Client: The target is a thioesterase domain-containing protein from Actinomycetota.

Target sequence: MVVEGVATKAICPTNVNAVPHRHEVKVRFYELDPYGHLNHSAYIQLFETGRIEMLEQAGVALHEIEKNDFRFVVSQIETSFLKSVEAGAHLIVLTEVLEIRRASSLWWQQIIDESDVVATQRARIAITNSSGKPIRAPREIIEAITPFLSGIKTDE

Starting nanobody, numbered sequentially along its chain: QVQLQESGGGLVQPGGSLRLSCAASGSSFSSYVFGWYRQAPGKQREQVATIGVKGVTVYADSVKGRFTISRDNAKNTVYLQMNSLKPEDTAVYYCNAIGLVSDDDLEPSWGQGTQVTVSS

Predicted starting complex, target first:
Amino acid sequence: MVVEGVATKAICPTNVNAVPHRHEVKVRFYELDPYGHLNHSAYIQLFETGRIEMLEQAGVALHEIEKNDFRFVVSQIETSFLKSVEAGAHLIVLTEVLEIRRASSLWWQQIIDESDVVATQRARIAITNSSGKPIRAPREIIEAITPFLSGIKTDE
Amino acid sequence: QVQLQESGGGLVQPGGSLRLSCAASGSSFSSYVFGWYRQAPGKQREQVATIGVKGVTVYADSVKGRFTISRDNAKNTVYLQMNSLKPEDTAVYYCNAIGLVSDDDLEPSWGQGTQVTVSS
Repeated sequence: MVVEGVATKAICPTNVNAVPHRHEVKVRFYELDPYGHLNHSAYIQLFETGRIEMLEQAGVALHEIEKNDFRFVVSQIETSFLKSVEAGAHLIVLTEVLEIRRASSLWWQQIIDESDVVATQRARIAITNSSGKPIRAPREIIEAITPFLSGIKTDE
Repeated sequence: QVQLQESGGGLVQPGGSLRLSCAASGSSFSSYVFGWYRQAPGKQREQVATIGVKGVTVYADSVKGRFTISRDNAKNTVYLQMNSLKPEDTAVYYCNAIGLVSDDDLEPSWGQGTQVTVSS
């Protein structure tokens, strides 16, 4: 309920209103900076965890990714830090996929503290082989992320 | 190339139930991600429920606990069971299918839609 009001998809030009993946997390004291606020690097780790949790919910186990000798690689992120977060906060990481291209996908993520958006992230994710060369994502991965795709074209 | 046909819409009183069906024709039903979306006049089409290849489901918060999406790969049919219907659920309901059509991109297929009207 709390995050139903988070409607801003300012970067996503979609024809449908899609449902993002939700991952709940509690901030731990060792994630804080010297001033008692969530360390900026921890925001990045929470966003990554949100992506991993979405994949696991979709049936993509991390050990199966390793068996197929491919890697998820973040090629670009743009992160906005909007509000500080204190110890003991209960956060929600929202994750959705804006687009899927041949060699990459664009992901939109938000972190919510109660009703406030405290950070946003746009991430370009590629799949590479073991030598680091971009490859088309395996069919299994595409199928797993498609339920969270918000950039769906309507009737043509 | 999958073709989709929705059925089961109609007029129902608040609190009532309907079951929508989406019959899919074409090959590879088991490889598609299916969803139910709805669009009220003057509003953006919104995701109601989606069911993945492995059966993972996604629901809009407004329908959780009331609506259930399911798929029957033997019958090439996707269902939306809608219980405890409210006037706010009034919309045209669309089925879609998303899967890899070619190596280049995902191409959604949409049905023609079925009207659901919840009114006393």

Consultant: Every structure and outcome here is predicted, and none is measured.

Client: In the first round, does binding survive V56P+D105I intact?

Consultant: No, predicted binding weakens sharply. In the starting binder, V56 in CDR2 rests against the target's helical Q57 and A58, while D105 in CDR3 has no lasting partner. The variant has no reliable bound arrangement. Proline may distort CDR2, but either mutation could be responsible. The starting design remains the incumbent, the best so far.

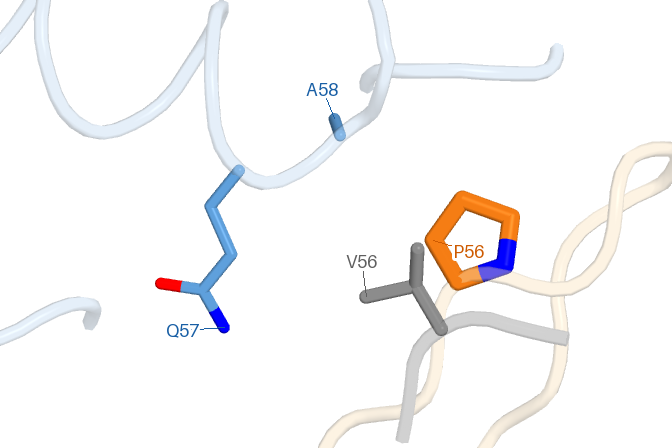
V56P is shown near target Q57 and A58, with the old side chain gray, the new one orange and target residues blue. Dashes in these pictures mark polar contacts in a single prediction; the discussion ignores those that don't recur across predictions.

Client: Does the D105G variant hold on to the target more tightly?

Consultant: Seemingly not; its modelled grip loosens greatly. Neither aspartate nor glycine keeps contact with the target, yet the binder shifts position. The contacts don't explain this, though D105 may help shape CDR3.

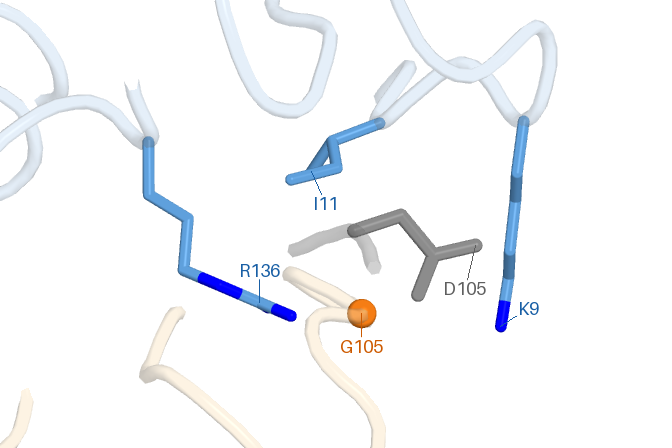
D105G is shown with target K9, I11 and R136.

Client: Assess whether E107N damages binding to the target.

Consultant: It does; predicted binding suffers. This CDR3 position has no consistent target partner before or after. Losing the negative charge might matter indirectly, but no contact accounts for the result.

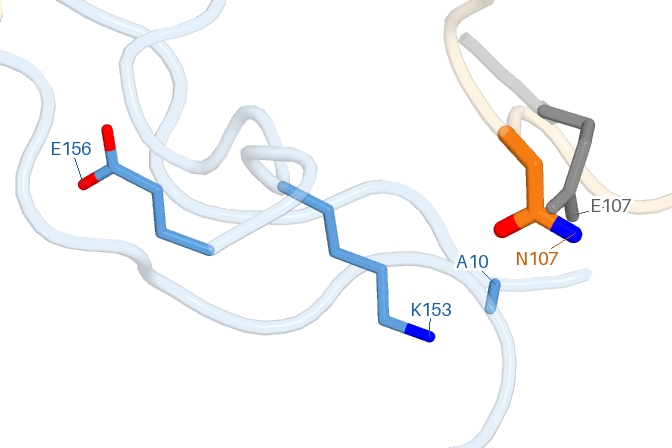
E107N is shown with target A10, K153 and E156.

Client: What does D104I do to affinity for the target?

Consultant: Raises it, according to the prediction. The binder's D104 only grazes target R102, whereas isoleucine settles against it. Arginine has a long hydrocarbon stretch below its charged tip, which may suit a nonpolar neighbour. D104I is carried forward in the new incumbent.

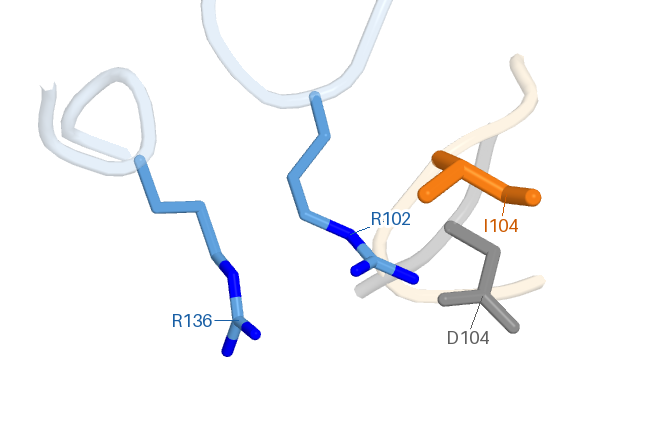
D104I is shown with target R102 and R136.

Client: Is the D103K variant a stronger binder?

Consultant: No, it's predicted to be a much weaker binder. D103 in CDR3 lies against target R136 and forms a salt bridge with it. With lysine, no dependable complex emerges. Replacing an attractive charge with a repulsive one beside that arginine is the likely cause.

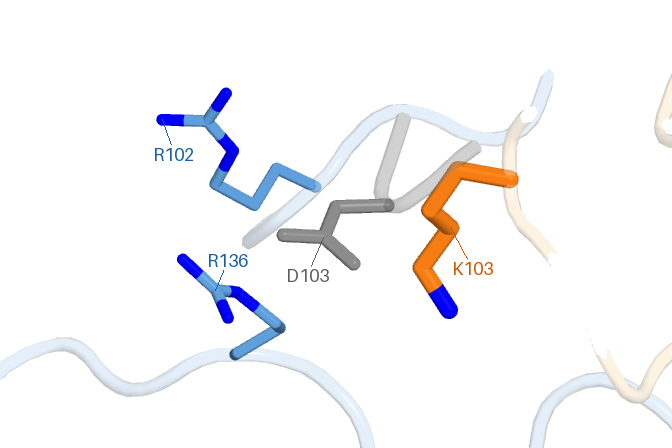
D103K is laid onto the earlier design's pose, with target R102 and R136.

Client: Hypothetically, would Y59L make this binder worse at binding the target or better?

Consultant: Far worse, as modelled. Y59 in CDR2 only brushes target V19, yet the leucine variant cannot be placed on the target with confidence. So faint a contact doesn't explain the loss. The aromatic ring may instead support the nanobody's own structure near V58, which meets target V19 and F148.

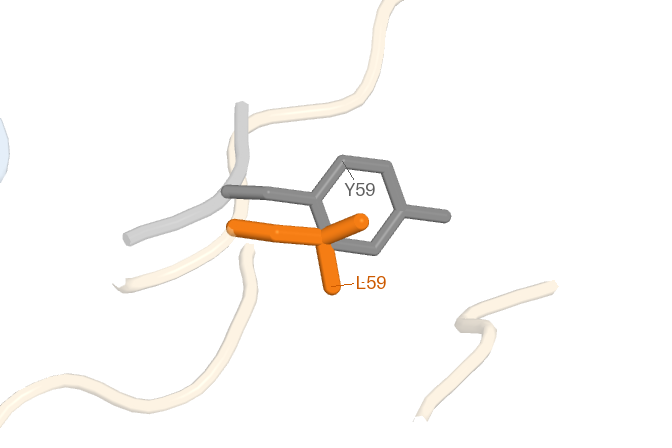
Y59L is shown with no target residue close enough to be drawn.

Client: Does binding survive V33P intact?

Consultant: No, computed binding falls steeply. V33 in CDR1 sits against target T146 and P147, where a helix gives way to a loop. With proline, the binding mode becomes uncertain. Proline restricts the backbone and removes its amide hydrogen, so it may disturb the local fold as well as that contact.

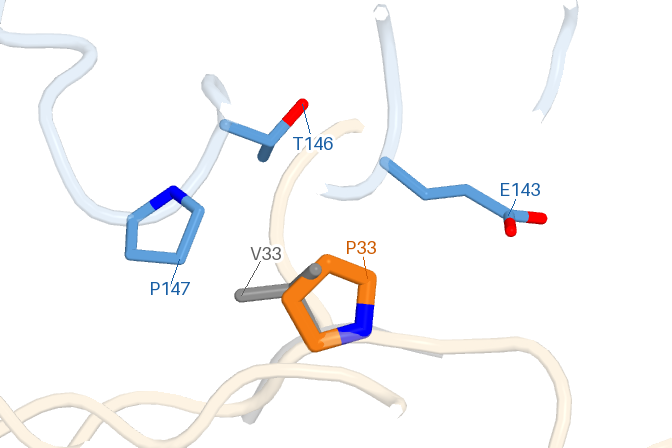
V33P is laid onto the earlier design's pose, with target E143, T146 and P147.

Client: Does the T50M+L106M variant hold on to the target more tightly?

Consultant: Seemingly not; its predicted grip is far looser. In the incumbent, T50 in CDR2 touches target P147, and L106 in CDR3 leans on target I142. The variant finds no convincing placement. Methionine's longer, more flexible chain may fit poorly at either site, but this round cannot say which.

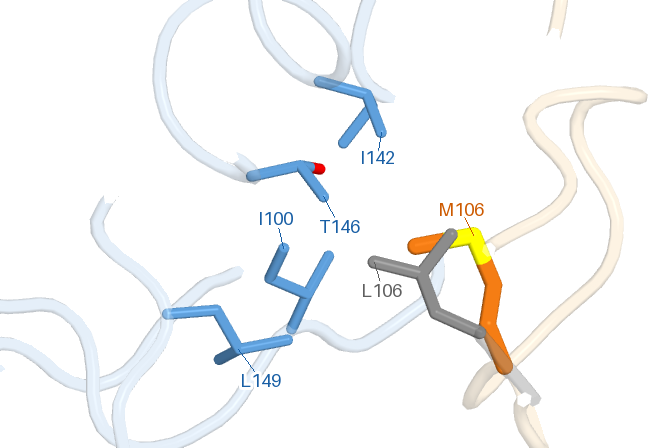
L106M is shown with target I100, I142, T146 and L149.

Client: Assess whether P108N damages binding to the target.

Consultant: It doesn't; predicted binding improves. P108 in CDR3 rests on target I152, while asparagine instead forms a hydrogen bond to the backbone of target K153. This loop near the target's C-terminus offers backbone groups to a polar side chain, and removing proline may also let CDR3 adjust. The incumbent now carries D104I+P108N.

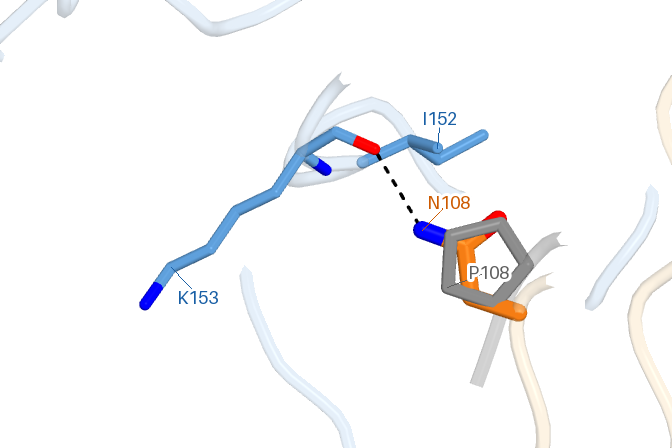
P108N is shown with target I152 and K153.

Client: A basic question: what does L106V do to affinity?

Consultant: Reduces it greatly, in the prediction. In the incumbent, L106 reaches I100 on a target strand, and the valine variant has no trustworthy bound structure. Valine is still hydrophobic, but it is shorter and branches closer to the backbone. Leucine's reach and shape therefore seem to matter.

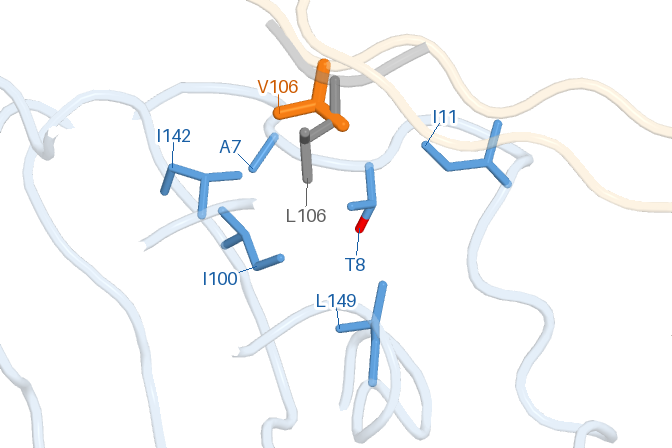
L106V is shown with target residues including I100, I142 and L149.

Client: Is the S31R variant a stronger binder?

Consultant: No, it's expected to be far weaker. S31 in CDR1 just skims target E143. Arginine makes a salt bridge with E143, but also presses against target R139, bringing two positive charges together. In this design, repulsion or crowding may outweigh the new bridge.

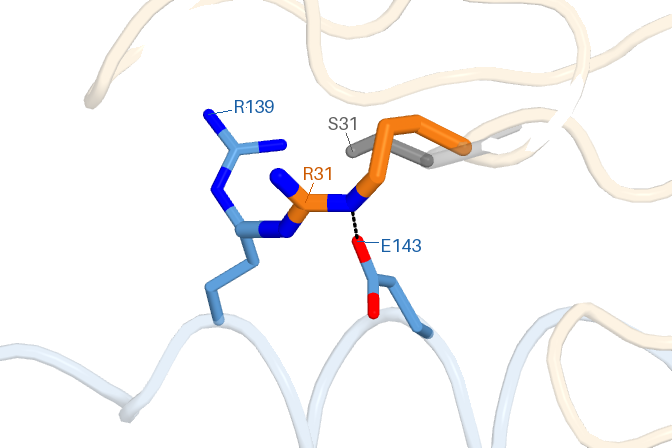
S31R is shown with target R139 and E143.

Client: Would V33T+I104D make this binder worse or better?

Consultant: Better, by prediction. Threonine is branched like valine and keeps the contacts with target T146 and P147, while adding a hydroxyl. The binder's I104 no longer has a steady partner in the incumbent, and restoring aspartate gives a salt bridge with target R136. The preferred residue at 104 may thus depend on the rest of the loop, although neither mutation can be credited alone. Both are kept, so the incumbent differs from the start by V33T+P108N.

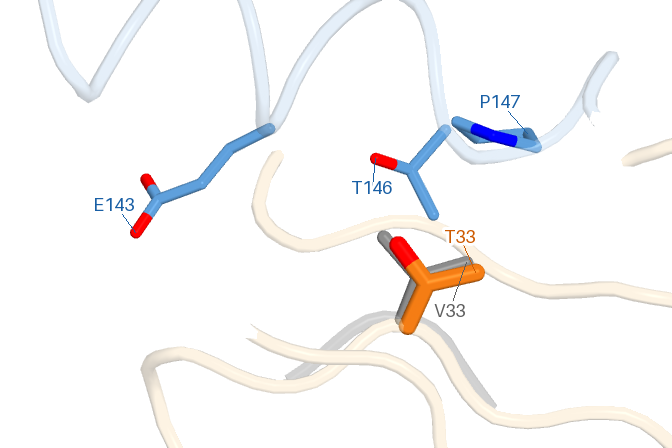
V33T is shown with target E143, T146 and P147.

Client: On this incumbent, does binding survive S31R intact?

Consultant: Yes, intact, with little predicted change. Arginine again replaces a glancing contact with a salt bridge to target E143, and again lies against the like-charged target R139. Those effects may roughly cancel here, but the contacts don't explain why the earlier design fares so much worse. With no gain in either setting, the binder keeps S31.

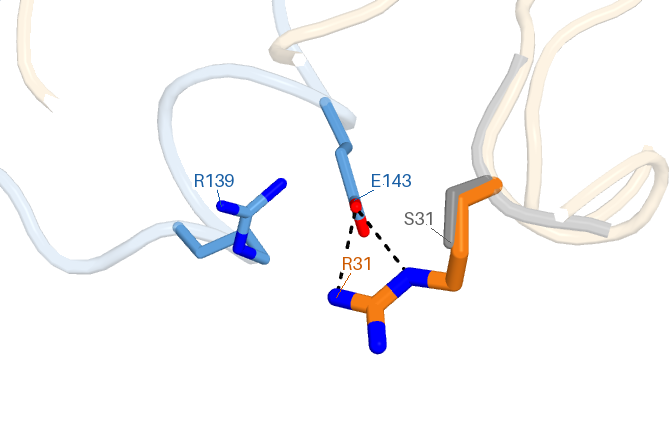
S31R is shown beside target R139 and E143.

Client: Does the D104E variant hold on to the target more tightly?

Consultant: Seemingly not; its computed grip stays similar. The longer glutamate loses the salt bridge with target R136 and only brushes that residue and R102. Meanwhile, the binder's D103 gains a salt bridge with target R102, which may compensate. D104 stays.

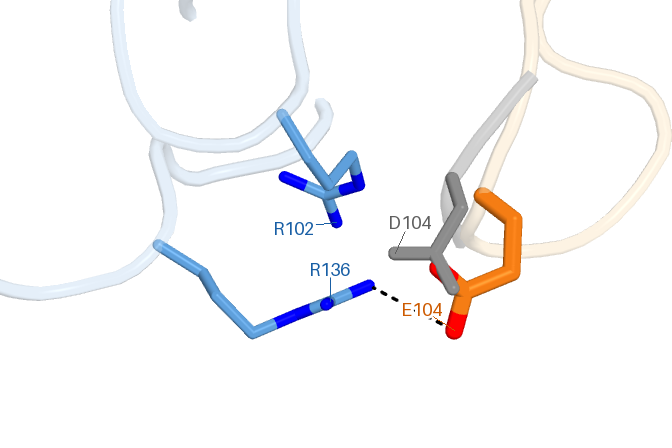
D104E is shown with target R102 and R136.

Client: Assess whether L100N damages binding to the target.

Consultant: It does; modelled binding suffers badly. L100 in CDR3 nestles against target R102, R139 and I142. Asparagine makes only faint contact with target A137, R139 and I142, and the binder's I98 also loses its hold on target I152. A shorter, polar side chain probably cannot cover the nonpolar surface formed by the isoleucine and the arginine stems.

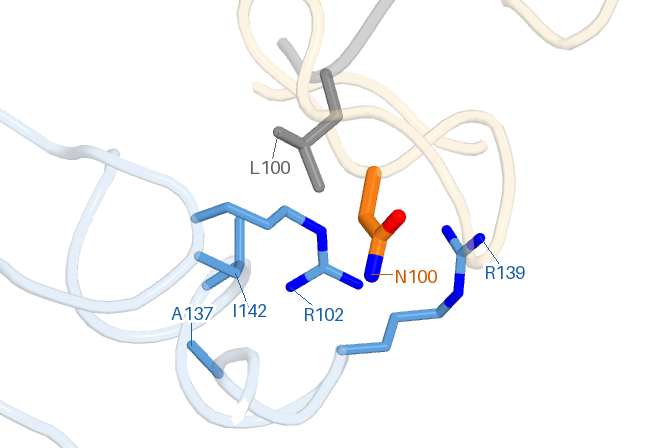
L100N is shown with target R102, A137, R139 and I142.

Client: Is the Y59F+N108H variant a stronger binder?

Consultant: No, it's predicted to bind about as well. Phenylalanine grazes target V19 just as tyrosine does, and its contrast with leucine suggests that the ring matters more than the hydroxyl. Histidine gives up the hydrogen bond to target K153 and scarcely reaches it. However, binder V58 gains contact with target P147, and binder I98 with target L149, possibly offsetting that loss. The two mutations' effects cannot be separated, and neither is kept.

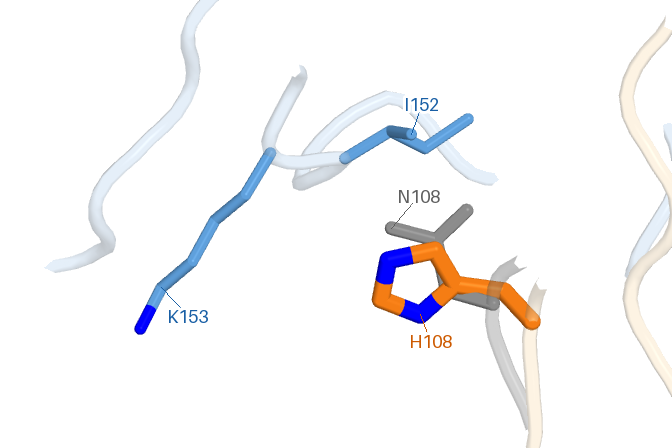
N108H is shown with target I152 and K153.

Client: Hypothetically, would V56T+N96F make binding worse or better?

Consultant: Worse, as computed. Binder position 56 trades its contact with target A58 for one with F148. At the base of CDR3, phenylalanine rests on target I152, which N96 hardly reaches, and framework Q44 gains contact with target N15. But the binder's I98 loses I152, so the bulky ring may merely displace a useful contact. Either mutation could account for the decline, and the incumbent stands.

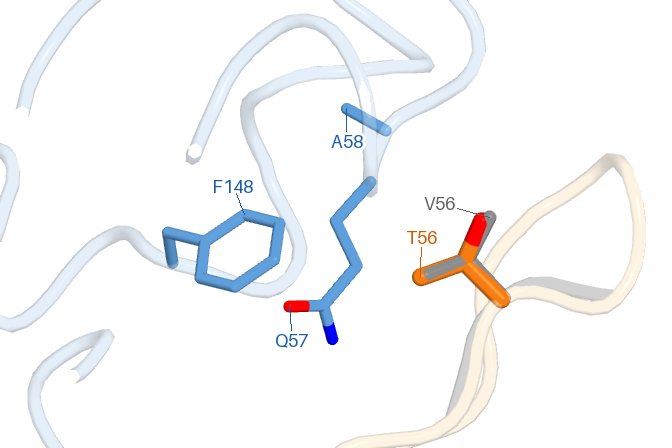
V56T is shown with target Q57, A58 and F148.

Client: Which design comes out best overall?

Consultant: The one carrying V33T+P108N, with position 104 back at its original aspartate. It is predicted to bind far better than the start, and its modelled interface is confident.

Final sequence: QVQLQESGGGLVQPGGSLRLSCAASGSSFSSYTFGWYRQAPGKQREQVATIGVKGVTVYADSVKGRFTISRDNAKNTVYLQMNSLKPEDTAVYYCNAIGLVSDDDLENSWGQGTQVTVSS

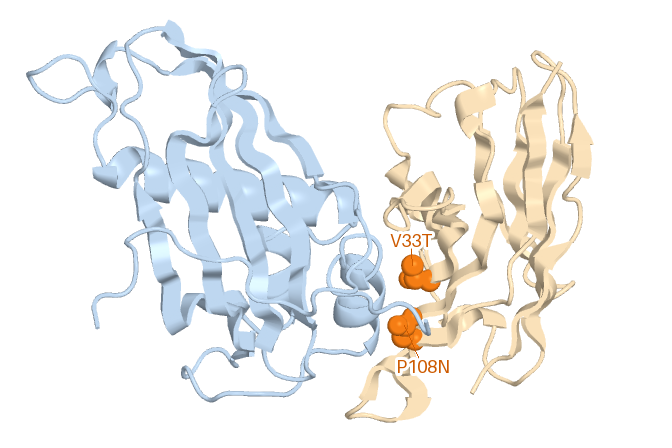
The whole final complex shows the target in pale blue and the binder in pale orange, with the V33T and P108N side chains as orange spheres.

Client: What does this target want from a binder?

Consultant: The predictions favor a CDR3 that combines nonpolar packing with acidic residues. Binder I98 covers target T146 and I152, L100 lies against target R102, R139 and I142, and L106 reaches target I100. Binder D103 and D104 face the target's R102 and R136 patch, with 104 accepting isoleucine or glutamate in some settings. At 108, asparagine is favored over proline and bonds to the backbone of target K153.

Around target T146 and P147, the favored design uses small branched side chains, T33 and T50, while its valines at 53, 56 and 58 meet target E143, A58 and F148 respectively. Framework Y37, Q44, R45 and Q47 hold the target loop from N15 to V19, and W110 spans target V16 and I152 through D155, though no round tests these framework positions.

The predictions also favor keeping binder D105, E107 and an aromatic ring at 59, despite their scant contact with the target. They argue against proline at 33, lysine at 103, arginine at 31, and shorter replacements for the leucines at 100 and 106.